# A minibinder against a heavy-metal-associated domain

A proline sits between two nearby cysteines, at the start of a helix, in the heavy-metal-associated domain protein of Campylobacter mucosalis, a putative mercuric reductase. This protein was the target, and a 94-residue minibinder faced the proline and its surroundings with its second and third helices. All structures and binding effects here were computed, not measured.

Target sequence: MRKILLIISFASLLFSDKNLTIKIDGIHCPLCTAVVRKAVLLVDGVKTAKADMKSKILTISADDGVSEDEILKSLKDVNYPGVIIK

Starting binder: SNNSPAENAKIVAKFKKKMEEKYEEKAKKKMAEKGEEVAKAGKNREDAMKDLITEIMEDVGDDIIDELFKKGLDHIAPLVDKAFSDMYQKLLAG

Backbone model:
């Protein structure tokens, strides 16, 4: 009982998320939002992605250790380069 | 593997036809579902119709991009995006 509880608590500490906000000036249509979402979701550690056509903002929820450079590269590779803001 | 420009144009043309077919199918369902709501929007009717077109095209875009990535054709996504954007702008223009 006590050892199982500690294992569960320790596992929870190993899985923290971080949020990234990325401005992508090239977003101009509904397909663009689908492209950028799918591209970043292929990056190891990215869990969710939401893109807004009007604001041109991609919001990502990812593991704390995710590579921001890999995320930016994935966007550049599909011709939608972005800038992490804040 | 990557294709020649002529082969890419042929693939893009196939996806253009898929976009049109998917739009027609989804628009038929959405108009049956939400057409009365749009008609009742009064002076906001034009904006309501544009929002509905955008919603339909988001759904179409998701299907098209899922297929591109599944087929390993993600490298032509920018060319497909241009075709999609042209279609979307024509729909918004009426």

Each design made one substitution in the working design, meaning the best binder predicted up to that point.

## Along the target's helix

The first design changed binder alanine 77 to leucine, on helix 3, and the complex was predicted to bind more tightly. Alanine had only grazed the target's Val35, whereas the longer leucine rested against it. That hydrophobic contact may have outweighed others lost at binder Phe69 and Pro78. This became the working design.

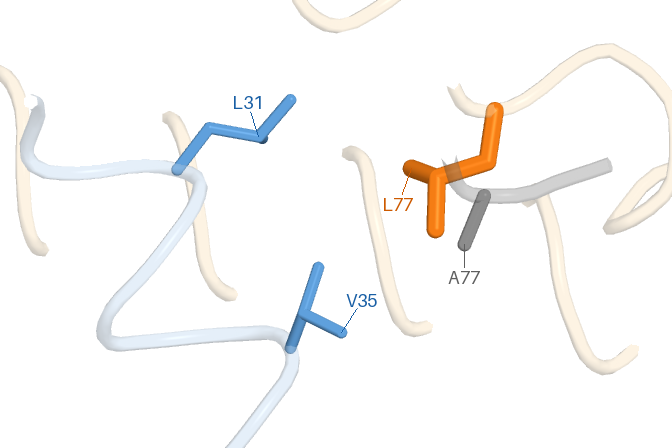
Alanine 77 to leucine, with the old side chain in gray, the new one in orange and target Leu31 and Val35 in blue. Here and below, any dashes link polar atoms that lie close in one sampled model; only those that persist from model to model count as bonds in the text.

Changing binder glutamate 58 to methionine, on helix 2, roughly matched the working design in predicted binding. Both side chains lay against the target's Pro30, suggesting that the charge mattered little. Glutamate stayed.

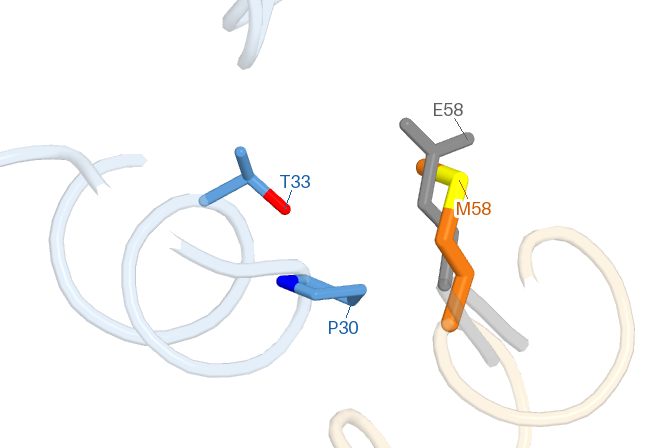
Glutamate 58 to methionine, beside target Pro30 and Thr33.

Switching isoleucine 65 to alanine, on helix 2, was predicted to make a far better binder. Alanine gave up the target's Leu31 but still touched Ala34, Val35 and Lys38, while binder Phe69 gained contact with target Val35, Ala39 and Leu42. The smaller side chain probably let the helices settle together. The working design now carried Ala65 and Leu77.

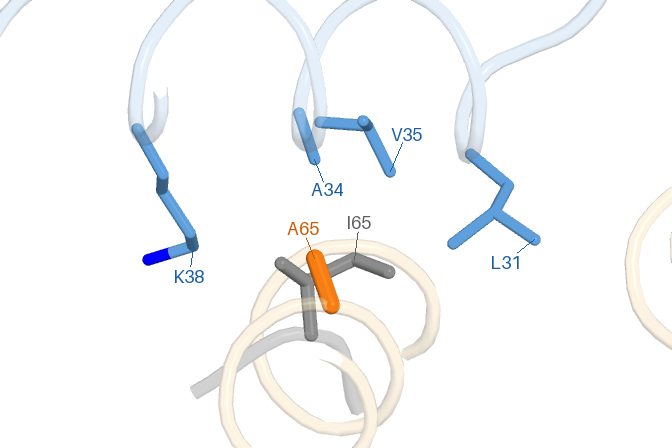
Isoleucine 65 to alanine, facing target Leu31, Ala34, Val35 and Lys38.

After binder leucine 77 went to isoleucine, computed affinity came out higher. Leucine had by now reached both Val35 and Val78 on the target. Isoleucine kept only Val78, but neighboring binder Pro78 regained the target's Asn79. Branching nearer the backbone may have suited this space better, and Ile77 joined Ala65 in the working design.

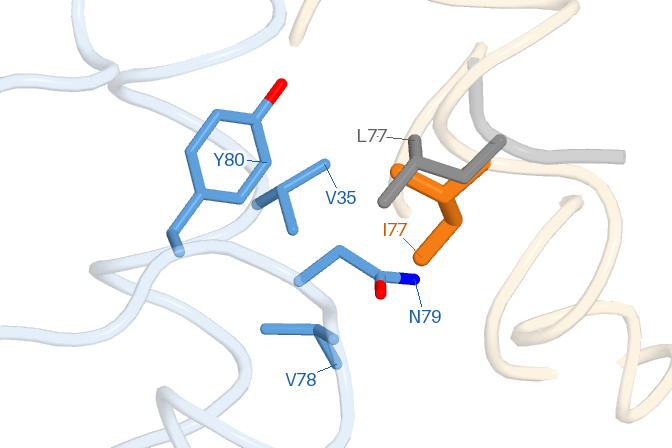
Leucine 77 to isoleucine, near target Val35, Val78, Asn79 and Tyr80.

## The binder's two interface phenylalanines

With binder phenylalanine 84 changed to histidine, the modelled complex bound far less tightly. On helix 3, phenylalanine had covered the target's Cys29, Pro30 and Leu31. Histidine lost Cys29, and the hydrogen bond from binder Asp81 to target His28 also disappeared. A smaller, polar ring seemed a poor cover for this nonpolar patch.

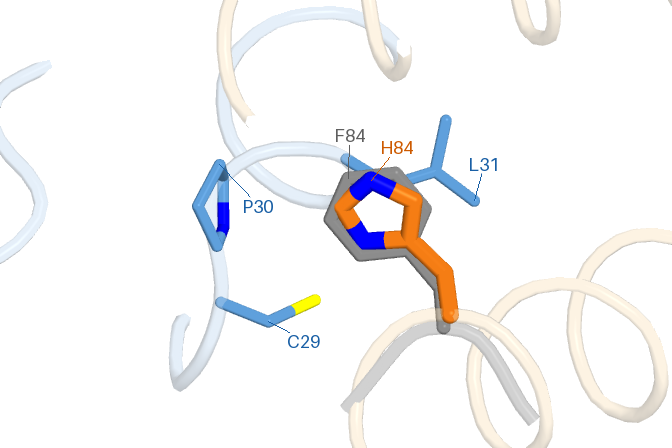
Phenylalanine 84 to histidine, over target Cys29, Pro30 and Leu31.

Changing binder phenylalanine 69 to tyrosine, on helix 2, left the working design far ahead in predicted binding. Phenylalanine had nestled among the target's Val35, Lys38, Ala39, Leu42 and Val78. Tyrosine added a hydrogen bond to the Val35 backbone but lost Leu42. The new bond may not have repaid the cost of fitting a hydroxyl into greasy surroundings.

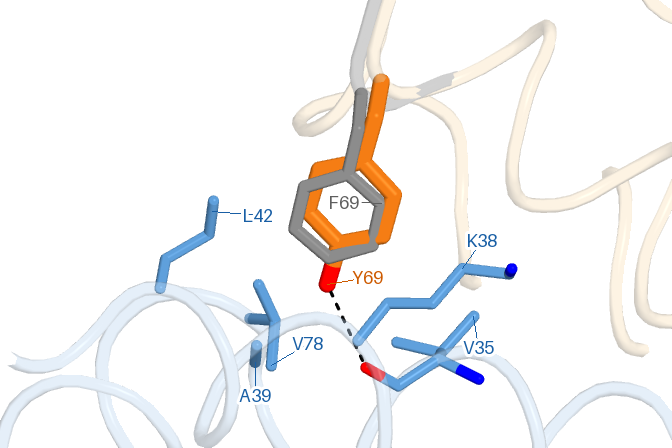
Phenylalanine 69 to tyrosine, among target Val35, Lys38, Ala39, Leu42 and Val78.

## Around Pro30 and the polar contacts

Taking methionine 57 to proline was predicted to give a poorer binder. Either residue touched the target's Pro30, so the contacts did not explain the drop. Proline lacks the backbone hydrogen that helices use for hydrogen bonding, and it may have strained helix 2.

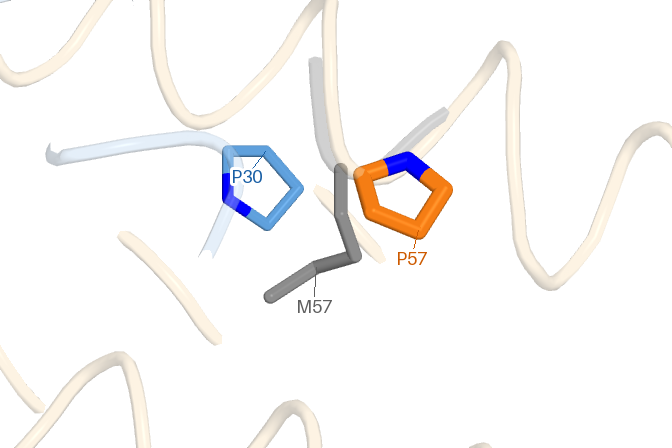
Methionine 57 to proline, next to target Pro30.

Expected affinity was about unchanged when binder aspartate 66 went to glutamate. Aspartate, on helix 2, had formed a salt bridge with the target's Lys38, which the longer glutamate hardly touched. The bridge perhaps contributed little, as is common where water competes for the charges. Aspartate was retained.

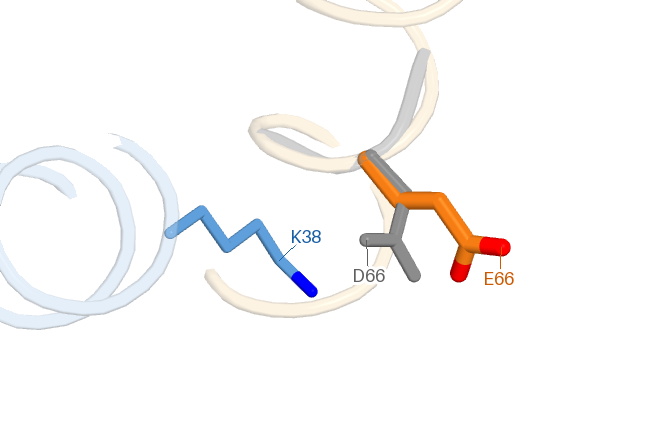
Aspartate 66 to glutamate, opposite target Lys38.

The complex with binder aspartate 81 changed to phenylalanine was predicted to hold together far more weakly. From helix 3, aspartate had hydrogen-bonded to the target's loop residues His28 and Tyr80. The ring traded those bonds for packing against Leu31, Val35 and Tyr80, and binder Ser85 also lost its bond to His28. Extra hydrophobic surface apparently could not replace this polar network.

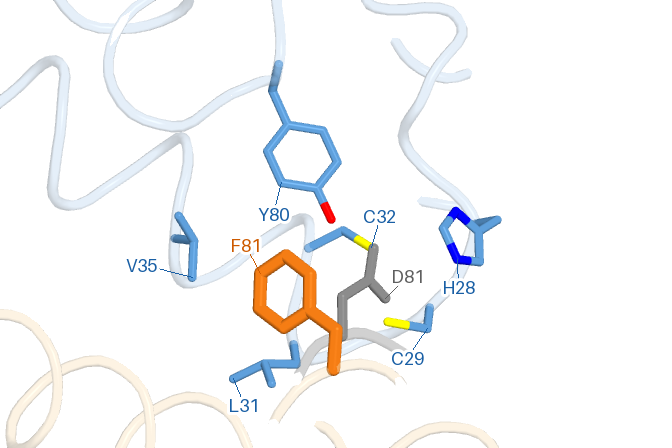
Aspartate 81 to phenylalanine, near target His28, Leu31, Val35 and Tyr80.

A design changing binder threonine 54 to tryptophan fell far behind the working design in computed binding. Threonine, on helix 2, had just brushed the target's Pro30 and Met53. Tryptophan pressed against both, while binder Glu58 lost touch with Pro30. The bulky ring may have disturbed the surrounding fit.

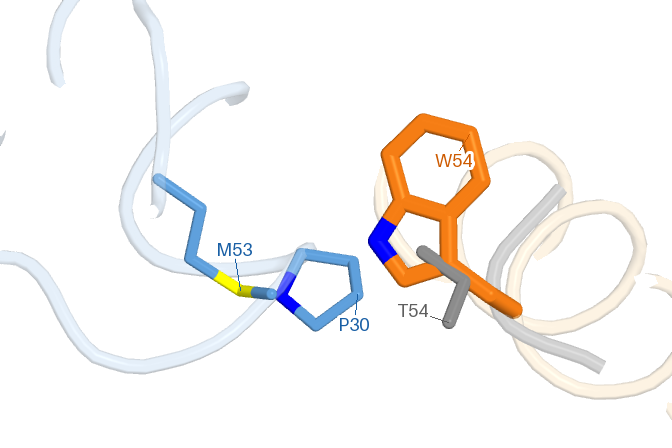
Threonine 54 to tryptophan, beside target Pro30 and Met53.

## The surface around Val35 and Val78

Turning alanine 65 to phenylalanine was predicted to leave a far poorer binder. Alanine had sat against the target's Ala34, Val35 and Lys38, but the variant could not be placed reliably, so its contacts were unknown. Most likely there was no room for a ring between the helices.

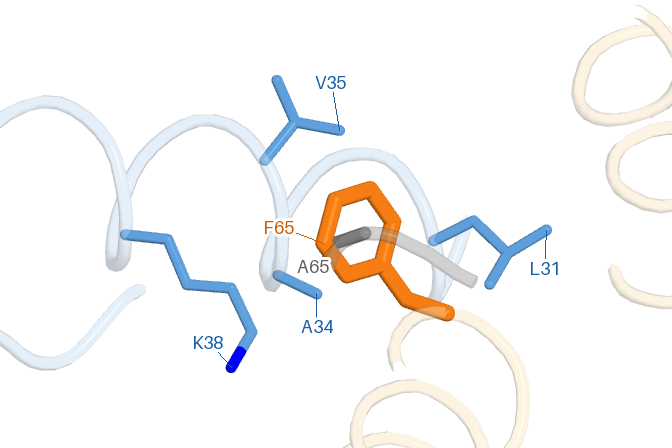
Alanine 65 to phenylalanine, with target Leu31, Ala34, Val35 and Lys38.

Following the substitution of binder isoleucine 77 to arginine, modelled affinity was lower. Arginine leaned on the target's Val35 instead of Val78, and binder Asp81 and Ser85 both lost their hydrogen bonds to target His28. A long, charged side chain among valines may have shifted helix 3.

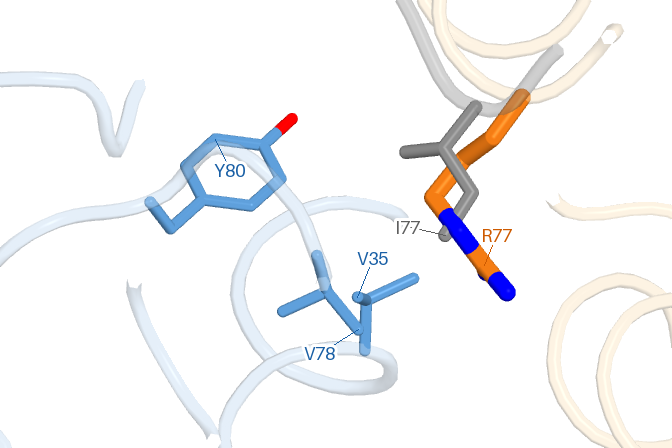
Isoleucine 77 to arginine, near target Val35, Val78 and Tyr80.

With binder alanine 65 changed to valine, the predicted complex bound less tightly. Valine kept alanine's contacts and added the target's Leu31, but binder Phe69 came away from target Val35. This echoed the original isoleucine and suggested that even modest bulk propped the helices apart.

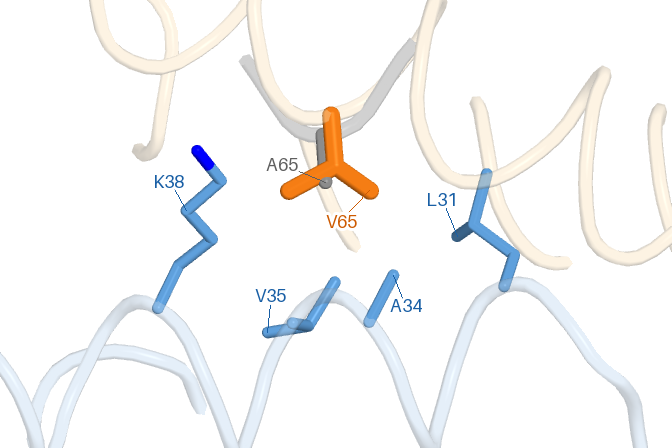
Alanine 65 to valine, facing target Leu31, Ala34, Val35 and Lys38.

Changing binder phenylalanine 69 to tryptophan left the working design much the stronger predicted binder. Tryptophan reached the same target residues, and binder Ala65 lost target Val35, too little change to explain so large a drop. Taken with the tyrosine result, it hinted at a pocket closely sized for phenylalanine.

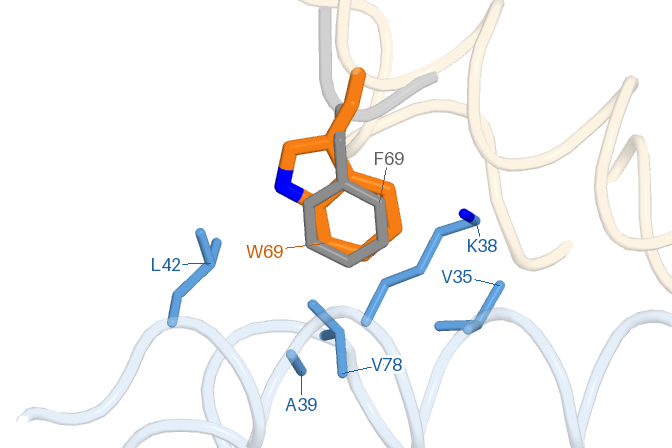
Phenylalanine 69 to tryptophan, among target Val35, Lys38, Ala39, Leu42 and Val78.

Switching isoleucine 77 to phenylalanine was expected to make the binder far weaker. The ring still met the target's Val78, but binder Ser85 exchanged its hydrogen bond to target His28 for contact with Cys29. As with arginine, a larger residue may have nudged helix 3 out of place.

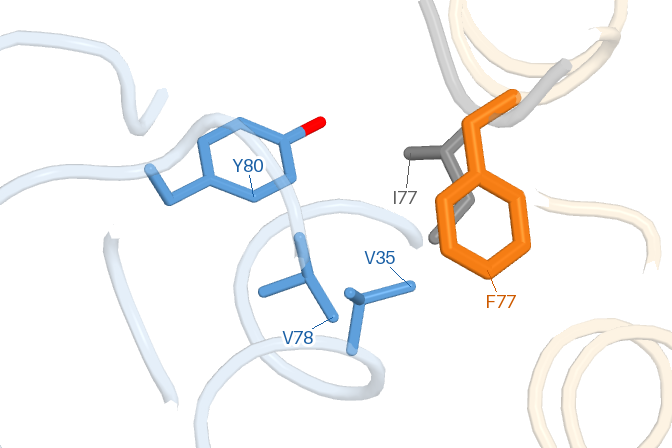
Isoleucine 77 to phenylalanine, beside target Val35, Val78 and Tyr80.

## From the proline patch to the middle of the helix

When binder phenylalanine 84 went to arginine, computed affinity fell steeply. No dependable arrangement of the complex emerged to compare with phenylalanine's hold on target Cys29, Pro30 and Leu31. Like histidine, arginine probably brought too much polarity to this patch.

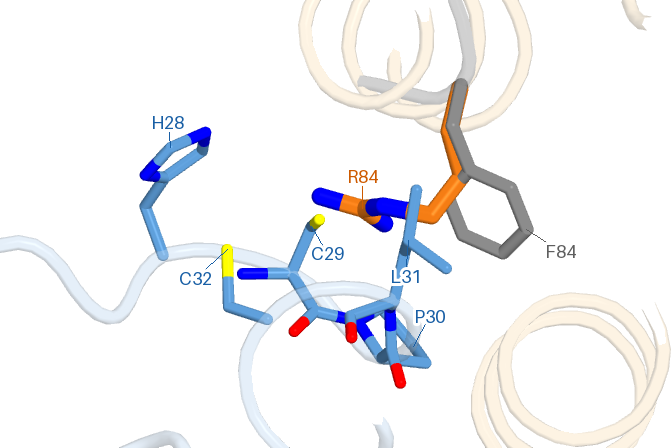
Phenylalanine 84 to arginine, overlaid on the working design's pose, with target His28, Cys29, Pro30, Leu31 and Cys32.

The complex with binder tyrosine 88 changed to leucine was modelled as binding far less tightly. Tyrosine, on helix 3, had spanned the target's Pro30 and Met53, whereas leucine reached only Pro30. The length and flat face of the ring probably both helped, since aromatic rings pair well with proline and methionine.

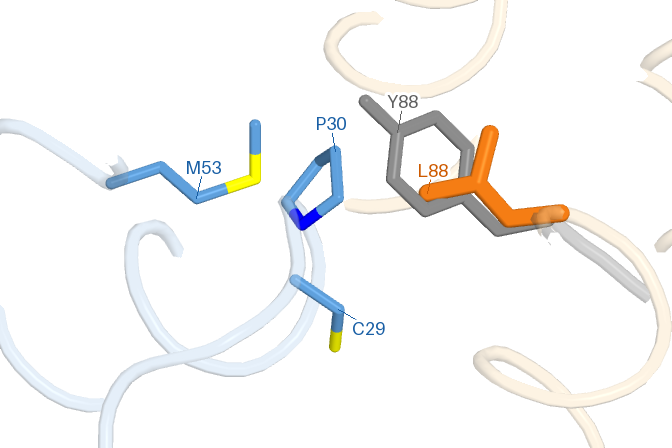
Tyrosine 88 to leucine, near target Cys29, Pro30 and Met53.

A design taking binder alanine 65 to threonine trailed the working design by a wide margin in predicted binding. Its position on the target was too uncertain to assign contacts. Threonine is branched like valine and also carries a hydroxyl, so it may have added a polarity penalty to crowding near target Ala34 and Val35.

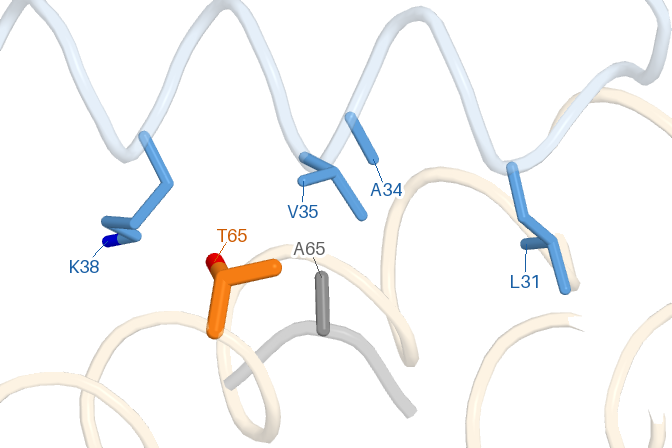
Alanine 65 to threonine, with target Leu31, Ala34, Val35 and Lys38.

## The whole interface

The best design overall combined isoleucine 65 to alanine with alanine 77 to isoleucine. It was predicted to bind far better than the start, and its interface was modelled with confidence.

Final binder: SNNSPAENAKIVAKFKKKMEEKYEEKAKKKMAEKGEEVAKAGKNREDAMKDLITEIMEDVGDDIADELFKKGLDHIIPLVDKAFSDMYQKLLAG

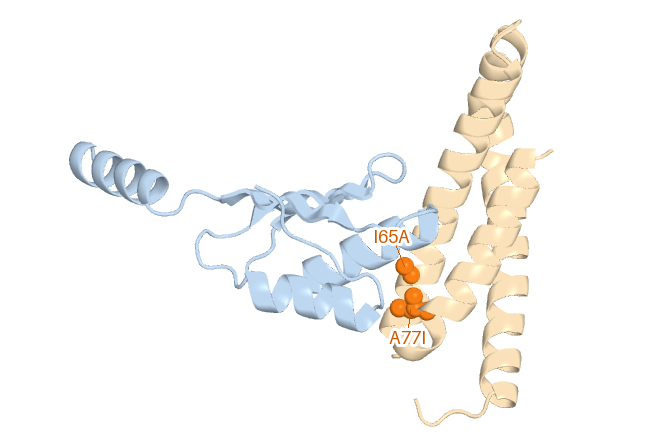
The final complex, with the target in pale blue, the binder in pale orange and side chains that differ from the start as orange spheres.

Along the target's helix, the predictions favored a close fit: a tiny alanine at binder position 65, phenylalanine at 69 in the hydrophobic pocket, and a medium, branched isoleucine at 77 against target Val78. Around the target's Pro30, they favored the aromatic rings of binder Phe84 and Tyr88, with Asp81 hydrogen-bonding to target His28 and Tyr80. Binder positions 58 and 66 each tolerated the one alternative tried.

The predictions argued against extra bulk at binder positions 54, 65 and 69, an aromatic or charged residue at 77, polar residues at 84, a shorter aliphatic side chain at 88 and proline at 57. They also disfavored trading the hydrogen bonds of Asp81 for hydrophobic contact.